# Side-chain replacements in a nanobody designed against a carboxymuconolactone decarboxylase family protein

The target is a carboxymuconolactone decarboxylase family protein from Lactobacillales.

Target sequence: MLETMPSNQKHLATFLADNCFGDYFTREGLTAQERELLIVAMLASMGGADVQLKGHIRNNDRIGNKKERLIETITILLPFIGYPRTLTALTCINEILPEKNKSSEKSSGVKSRSNLKNN

Starting nanobody sequence, numbered sequentially along the chain: QVQLVESGGGLVQAGDSLRLACAASGITFSNSAMGWFRQAPGKEREYIARISASDGKAYYADSVKGRYTISRDNAKNTAYLQMNSLKPEDTANYYCAAAVYEYEGPYLVYSDYWGQGTQVTVSS

A model of the two together, with the target as the first chain:
């Protein structure tokens, strides 16, 4: 069930939706997937925008940018935004996209420097 | 769960009209910006039209301006695309899309959604 928004706040939701549609869906220079990766990167870099970041993480997953791709995206940010913001972004990713039905610590095809073979 | 379901597609002849509908459920429709896109075989998805949540203002891509009209009925949670003077090059799968900020108090949370599409085929 959707929550009812206080009536004196509804205009912000409609303004944001209208700007988002006009800014994202009608432009052709980047794909939707590319734009959403950039939005995750920008929100992670800003700090203090965890709610918005989580919403866009969910949207990225829905449009095909899966968890692995999001992790790679924030990994590239590390030298530019530092560990605290990178780790906060990782926390947001893990919260929205947890490994709920699989808790296995083992991974087929994972290579280790100690005793693993290449795959 | 959120669904956008397009309907109204079909086979028509050049010069005919069709009206597409996009019935939405699971979203706060009055807060949603709505739009239509199309994709012909072998081509990229093309933006066609959108209608604002805040004021109901309609916007159109040049390829359909003057021939298509987008509208919304918030009471029925439905967006419409009236397509007039159809041409064979309008043949495509037509998709409804929505962008919405939902209230999950105290937060506004962004989501966007796409329908599965409805086929429009215009024969010469």
């Amino acid at each position: 069930m959707l929550e009812t928004m206080p009536s004196n706040q509804k205009h912000l939701a409609t303004f944001l939706a209208d700007n988002c549609f006009g800014d994202y869906f009608t432009r052709e220079g980047l794909t939707a997937q590319e734009r959403e990766l950039l939005i995750v990167a920008m929100l992670a870099s800003m700090g203090g925008a965890d709610v918005q970041l989580k919403g866009h993480i969910r949207n990225n997953d829905r449009i095909g940018n899966k968890k692995e791709r999001l992790i790679e995206t924030i990994t590239i940010l590390l030298p530019f935004i530092g560990y605290p913001r990178t780790l906060t972004a990782l926390t947001c990713i893990n919260e929205i996209l947890p490994e709920k039905n699989k808790s296995s610590e083992k991974s087929s095809g994972v290579k280790s420097r100690s005793n693993l073979k290449n795959n | 769960q959120v669904q956008l379901v397009e309907s109204g597609g079909g086979l028509v002849q050049a010069g005919d009209s069709l009206r597409l509908a996009c019935a939405a459920s699971g979203i706060t429709f009055s807060n949603s910006a709505m739009g239509w896109f199309r994709q012909a075989p072998g081509k990229e998805r093309e933006y066609i039209a959108r209608i604002s949540a805040s004021d109901g203002k309609a916007y159109y891509a040049d390829s359909v301006k003057g021939r298509y009209t987008i509208s919304r009925d918030n009471a029925k949670n439905t967006a419409y695309l009236q397509m007039n003077s159809l041409k064979p090059e309008d043949t495509a799968n037509y998709y409804c899309a929505a962008a919405v900020y939902e209230y999950e108090g105290p937060y506004l949370v962004y989501s966007d959604y796409w329908g599965q599409g409805t086929q429009v085929t215009v024969s010469s």

All complexes are modeled, and the binding outcomes drawn from them are predictions rather than measurements.

(1) Replacing three binder residues together, A33Y in CDR1 with R50T and S54H in CDR2, is expected to reduce affinity. In the starting design, A33 rests against target A17 and F21, R50 lies against target F21 and G22, and S54 touches target T14 and F15 while hydrogen bonding to D18. The variant cannot be placed reliably on the target. Rings may crowd the sites of the small alanine and serine, but no single replacement can be blamed. The starting design remains the reference for comparison.

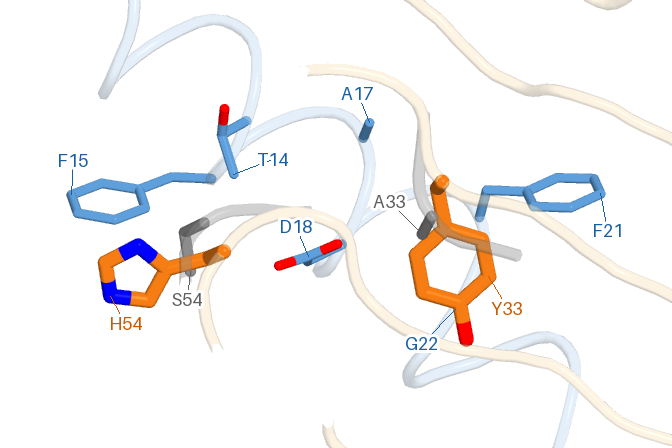
A33Y and S54H near target T14, F15, A17, D18 and F21, with old side chains in gray, new ones in orange and target residues in blue. Each close-up shows one of several predicted models, with close polar atoms joined by dashes; the text counts only contacts that most of the models share.

(2) A99L, in CDR3, is predicted to be damaging. The alanine methyl group meets the ring of target F21, whereas the leucine variant yields no dependable complex. Both side chains are nonpolar, so size is the likelier problem: there may be little room beside F21.

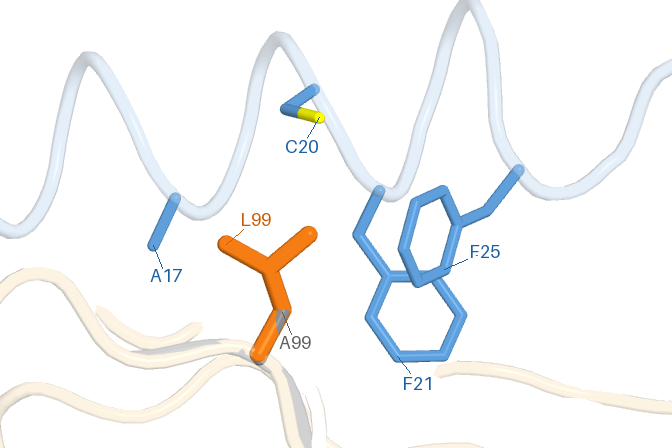
A99L beside target A17, C20, F21 and F25.

(3) The CDR3 pair Y103W and Y110R is expected to lower affinity. In the reference, Y103 lies along target T4, M5 and P6, and Y110 sits against target C20, H56 and N59. The variant's binding mode is uncertain, so contacts cannot show whether the larger ring or the new charge is responsible.

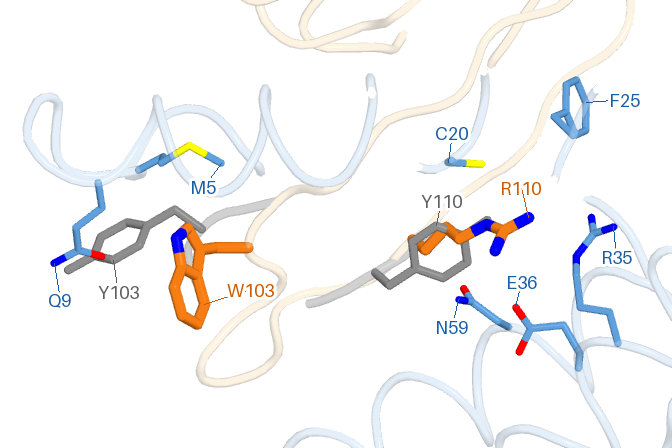
Y110R and Y103W with target M5, Q9, C20, F25, E36 and N59.

(4) Combining Y101G, Y110R and D112V in CDR3 is expected to enhance affinity. Glycine largely gives up the contact of Y101 with target A13, L16 and A17. R110 stays against target C20 and H56, reaches L16, and hydrogen bonds to the L16 backbone, to Y24 and, through its own backbone, to N59. V112 keeps a backbone hydrogen bond to target N59 and sheds the aspartate's other bonds and its contact with F25, but it also removes a negative charge close to target E36. Relief of that repulsion and the arginine's new bonds plausibly outweigh the losses, which include contacts with target K10 and T14. Given step 3, the value of R110 may depend on its neighbors. All three replacements enter the reference.

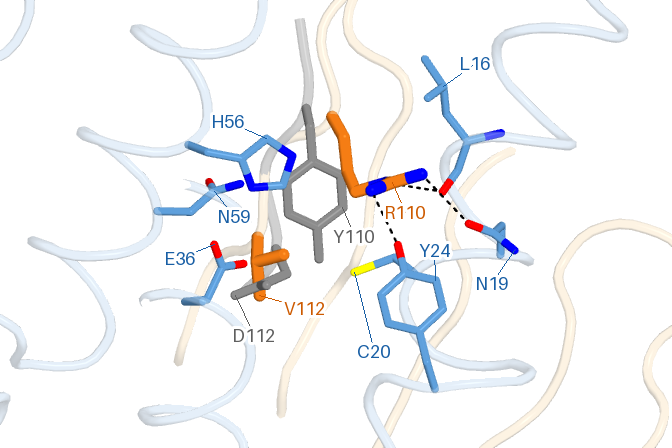
Y110R and D112V among target L16, C20, Y24, E36, H56 and N59.

(5) N31S in CDR1, together with S111E in CDR3, is predicted to be advantageous. Binder position 31 is marginal to the interface with either side chain. S111 only grazes target N59 and R62, whereas the longer, negatively charged glutamate forms salt bridges with target R58 and R62. This charge pairing is a likely explanation, although the step does not isolate it. Both replacements are carried forward.

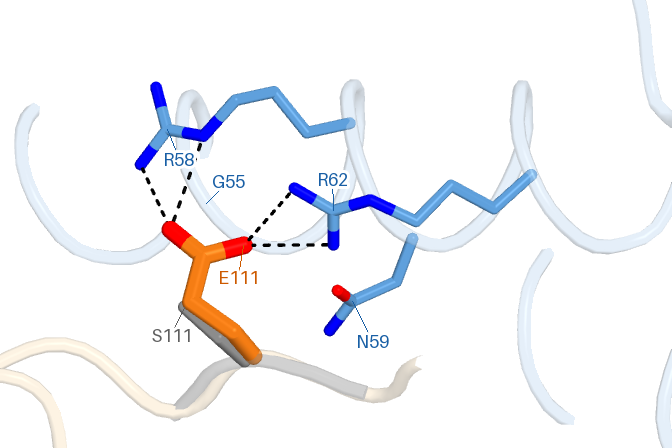
S111E with target G55, R58, N59 and R62.

(6) With L108H and Y113K in CDR3, affinity is expected to fall sharply. L108 nestles among target M5, L12, A13 and L16, with a backbone hydrogen bond to Q52, while Y113 lies against target R62. No reliable pose emerges for the variant. Histidine would bring polarity into a nonpolar patch, and lysine would set a positive charge beside an arginine; either could contribute.

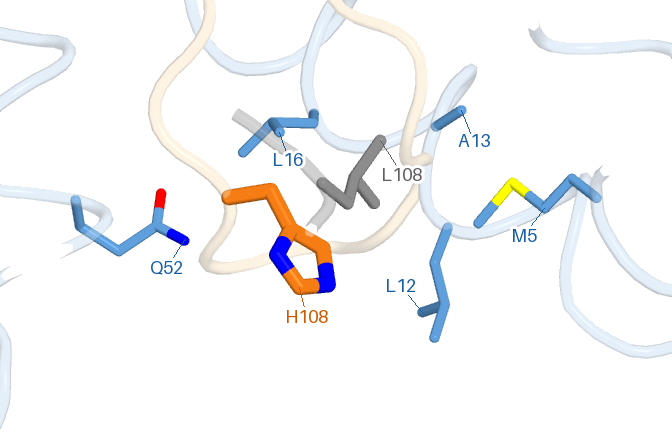
L108H laid onto the earlier design's pose, with target M5, L12, A13, L16 and Q52.

(7) The CDR3 replacements A99M, Y103F and R110V are predicted to be strongly damaging. M99 keeps contact with target C20 and F21 but trades A17 for F25. F103 touches target M5 and Q9, losing T4, P6 and a backbone hydrogen bond with M1. V110 still meets target L16 but cannot reproduce the arginine's hydrogen bonds to N19 and the L16 backbone. Those lost bonds and the extra bulk at position 99 may explain the result, which a new salt bridge from binder E104 to target R58 does not rescue.

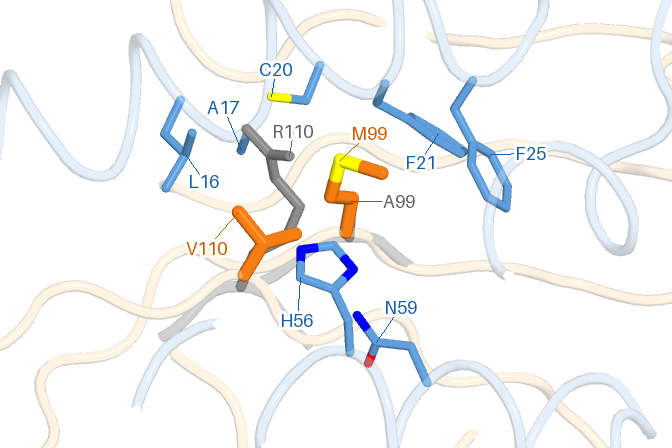
R110V and A99M beside target L16, C20, F21, F25 and H56.

(8) Y103F, L108F and R110Y together are expected to reduce affinity. F103 again settles by target M5 and Q9. F108 retains target M5 and A13 but loses L12 and L16, suggesting that a flat ring fits this patch less well than branched leucine. Y110 contacts target L16 and H56 without any of the arginine's hydrogen bonds. The share of each replacement is unresolved.

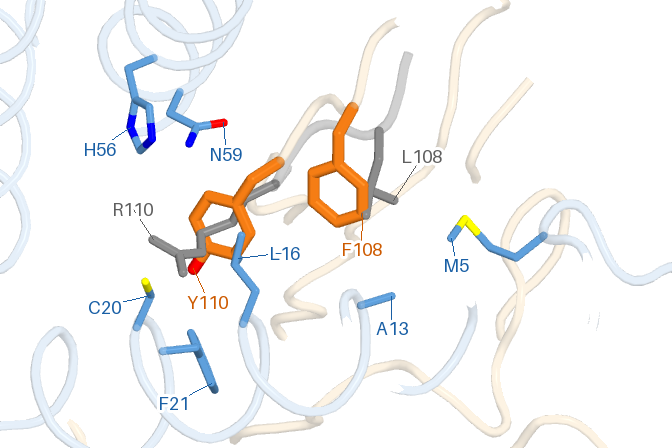
R110Y and L108F with target M5, A13, L16, C20 and H56.

(9) A step spanning all three CDRs, S31R with S54A and L108P, is predicted to be severely damaging. The complex is too uncertain to interpret, so only the old contacts offer clues. Binder S31 is peripheral, but alanine at 54 removes the hydroxyl that bonds to target D18. Proline at 108 shortens the reach toward the target's nonpolar patch and constrains a backbone that bonds to target Q52.

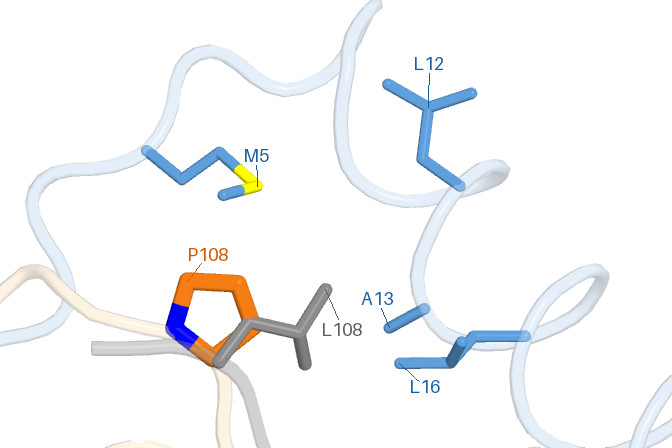
L108P near target M5, L12, A13 and L16.

(10) For Y103D with R110S, the prediction is reduced affinity. D103 keeps only target M5 from the tyrosine's contacts. S110 preserves contact with target L16 and the backbone hydrogen bond to N59, but loses C20 and the bonds to N19 and the L16 backbone. Both new side chains appear too short to cover the same surface, and neither is retained.

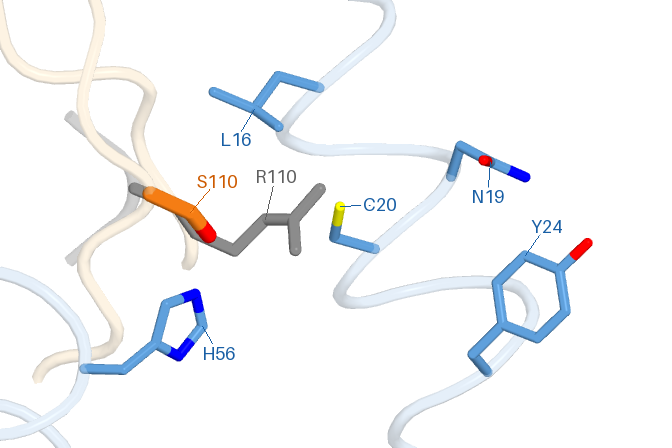
R110S with target L16, N19, C20, Y24 and H56.

(11) The single CDR2 replacement R50S is expected to enhance affinity. Arginine lies against target F21 and G22, and serine keeps only F21. Other binder residues gain, however: Y59 now meets target G22 and D23, and framework Y47 reaches target F25, although L108 loses target M5. The smaller side chain probably lets these tyrosines approach the target. S50 joins the reference.

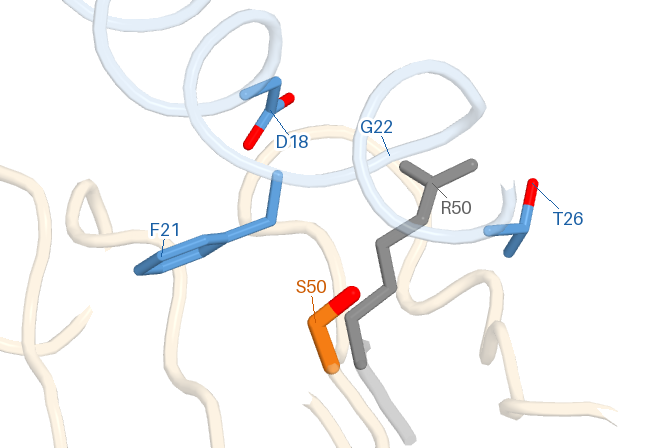
R50S beside target D18, F21, G22 and T26.

(12) S52A in CDR2 and L108E in CDR3 are predicted to be highly damaging as a pair. Binder S52 only brushes target D18, while L108 sits against target L12, A13 and L16. The variant has no trustworthy pose. Burying a carboxylate among those nonpolar residues is the more plausible cost, though S52A cannot be cleared.

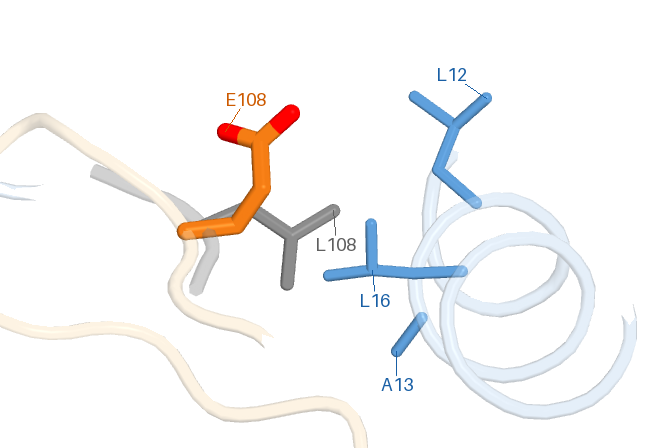
L108E with target L12, A13 and L16.

(13) Introducing S52D in CDR2 with Y107L and V109W in CDR3 is expected to reduce affinity greatly. Binder Y107 and V109 both lean on target V51 in the reference, and their replacements cannot be located with confidence. Aspartate at 52 may repel target D18, and exchanging valine for the much larger tryptophan may upset the fit of the loop.

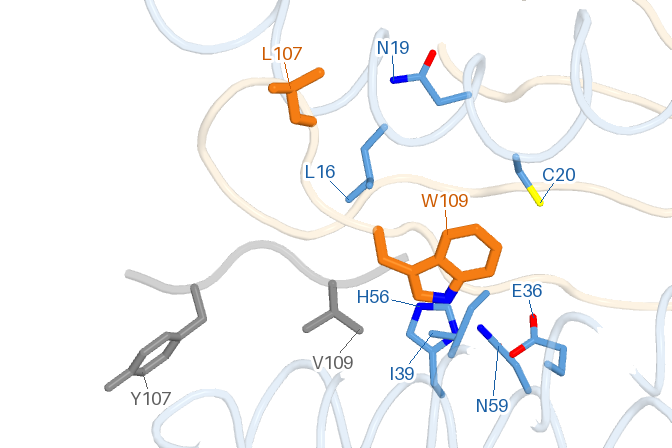
V109W and Y107L laid onto the earlier design's pose, with target L16, C20, I39, H56 and N59.

(14) On its own, S50M is predicted to be strongly damaging. Methionine keeps target F21 and adds D18, but binder Y59 loses target G22 and D23, and binder Y103 loses a hydrogen bond to the backbone of target Q9. Arginine and methionine at 50 thus both lack the Y59 contacts seen with serine, which points to side-chain length more than charge as the difficulty.

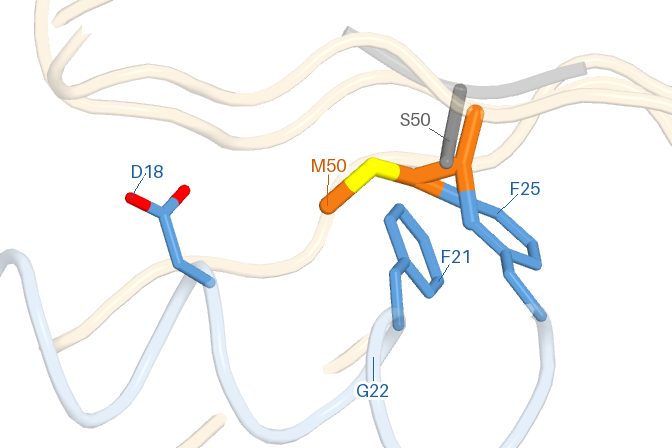
S50M beside target D18, F21, G22 and F25.

(15) Y103W alone is predicted to be tolerated, leaving affinity about the same. Tryptophan maintains contact with target M5 but lacks the tyrosine's hydrogen bond to the Q9 backbone, so that bond appears dispensable. This also suggests that tryptophan alone does not account for step 3, although the surrounding sequence differs. The reference keeps Y103.

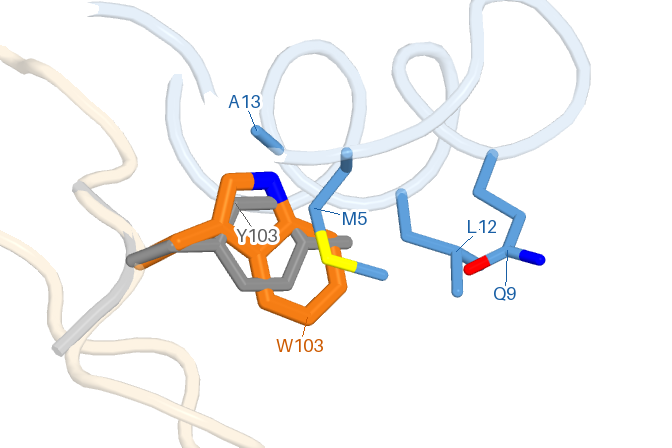
Y103W with target M5, Q9, L12 and A13.

(16) G56S, in CDR2, is expected to leave affinity essentially unchanged. Neither glycine nor serine makes a persistent contact with the target, consistent with a position outside the interface. The replacement is not adopted.

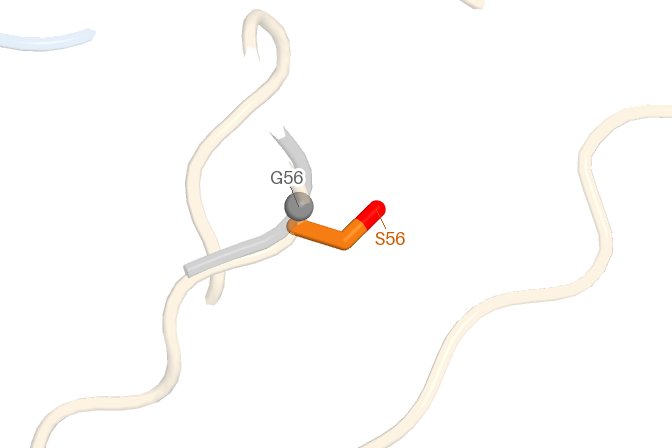
G56S, with no target residue close enough to be drawn.

(17) Together, G101Y, L108G and V112L in CDR3 are predicted to be severely damaging. In the reference, G101 skims target A13, L16 and A17, L108 covers target L12, A13 and L16, and V112 rests on target N59 with backbone hydrogen bonds to N59 and R62. No credible complex is obtained for the variant. Removing the leucine side chain probably vacates the nonpolar patch, while the larger residues at 101 and 112 may crowd the loop.

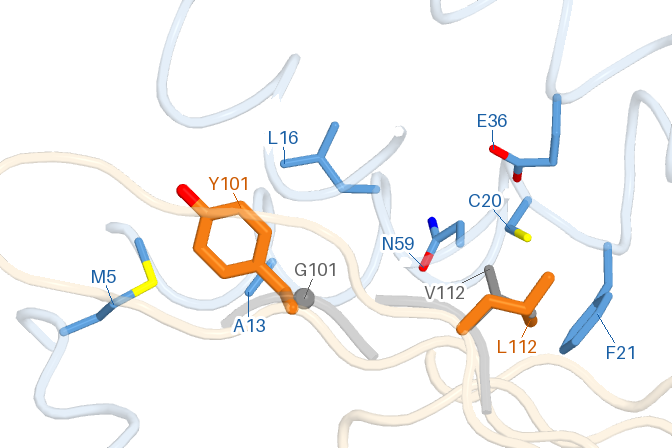
V112L and G101Y among target A13, L16, C20, F21, E36 and N59.

The best design overall comes from step 11 and carries N31S, R50S, Y101G, Y110R, S111E and D112V. Its interface is modeled with confidence, and it is predicted to bind far better than the starting nanobody.

Final sequence: QVQLVESGGGLVQAGDSLRLACAASGITFSSSAMGWFRQAPGKEREYIASISASDGKAYYADSVKGRYTISRDNAKNTAYLQMNSLKPEDTANYYCAAAVGEYEGPYLVREVYWGQGTQVTVSS

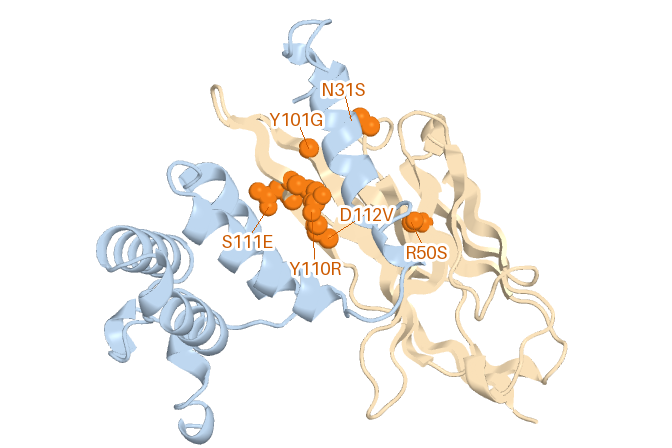
The final complex, with the target in pale blue, the binder in pale orange and the side chains that differ from the start as orange spheres.

The predictions favor a binder that covers the target's nonpolar surfaces with closely fitting side chains. Around target F21, this means small residues at binder positions 33, 50 and 99, flanked by aromatic F37, Y47 and Y59, which extend the contact to target G22, D23, F25 and T26. Against target L12, A13 and L16, leucine is preferred at 108: every variant that replaces it fares worse, although each also carries other changes. Either tyrosine or tryptophan serves at 103, beside target M5.

Among polar contacts, the favored design keeps S54 bonded to target D18 and offers E111 to target R58 and R62. It combines a long hydrogen-bond donor, R110, beside target L16 and C20 with glycine at 101 and an uncharged valine at 112, while the backbone at 110 and 112 holds target N59. The clearest things to avoid are long side chains at 50 and added bulk at 99. With less certainty, the predictions also disfavor polar, charged or backbone-altering residues at 108, short side chains at 110, and a negative charge close to target E36.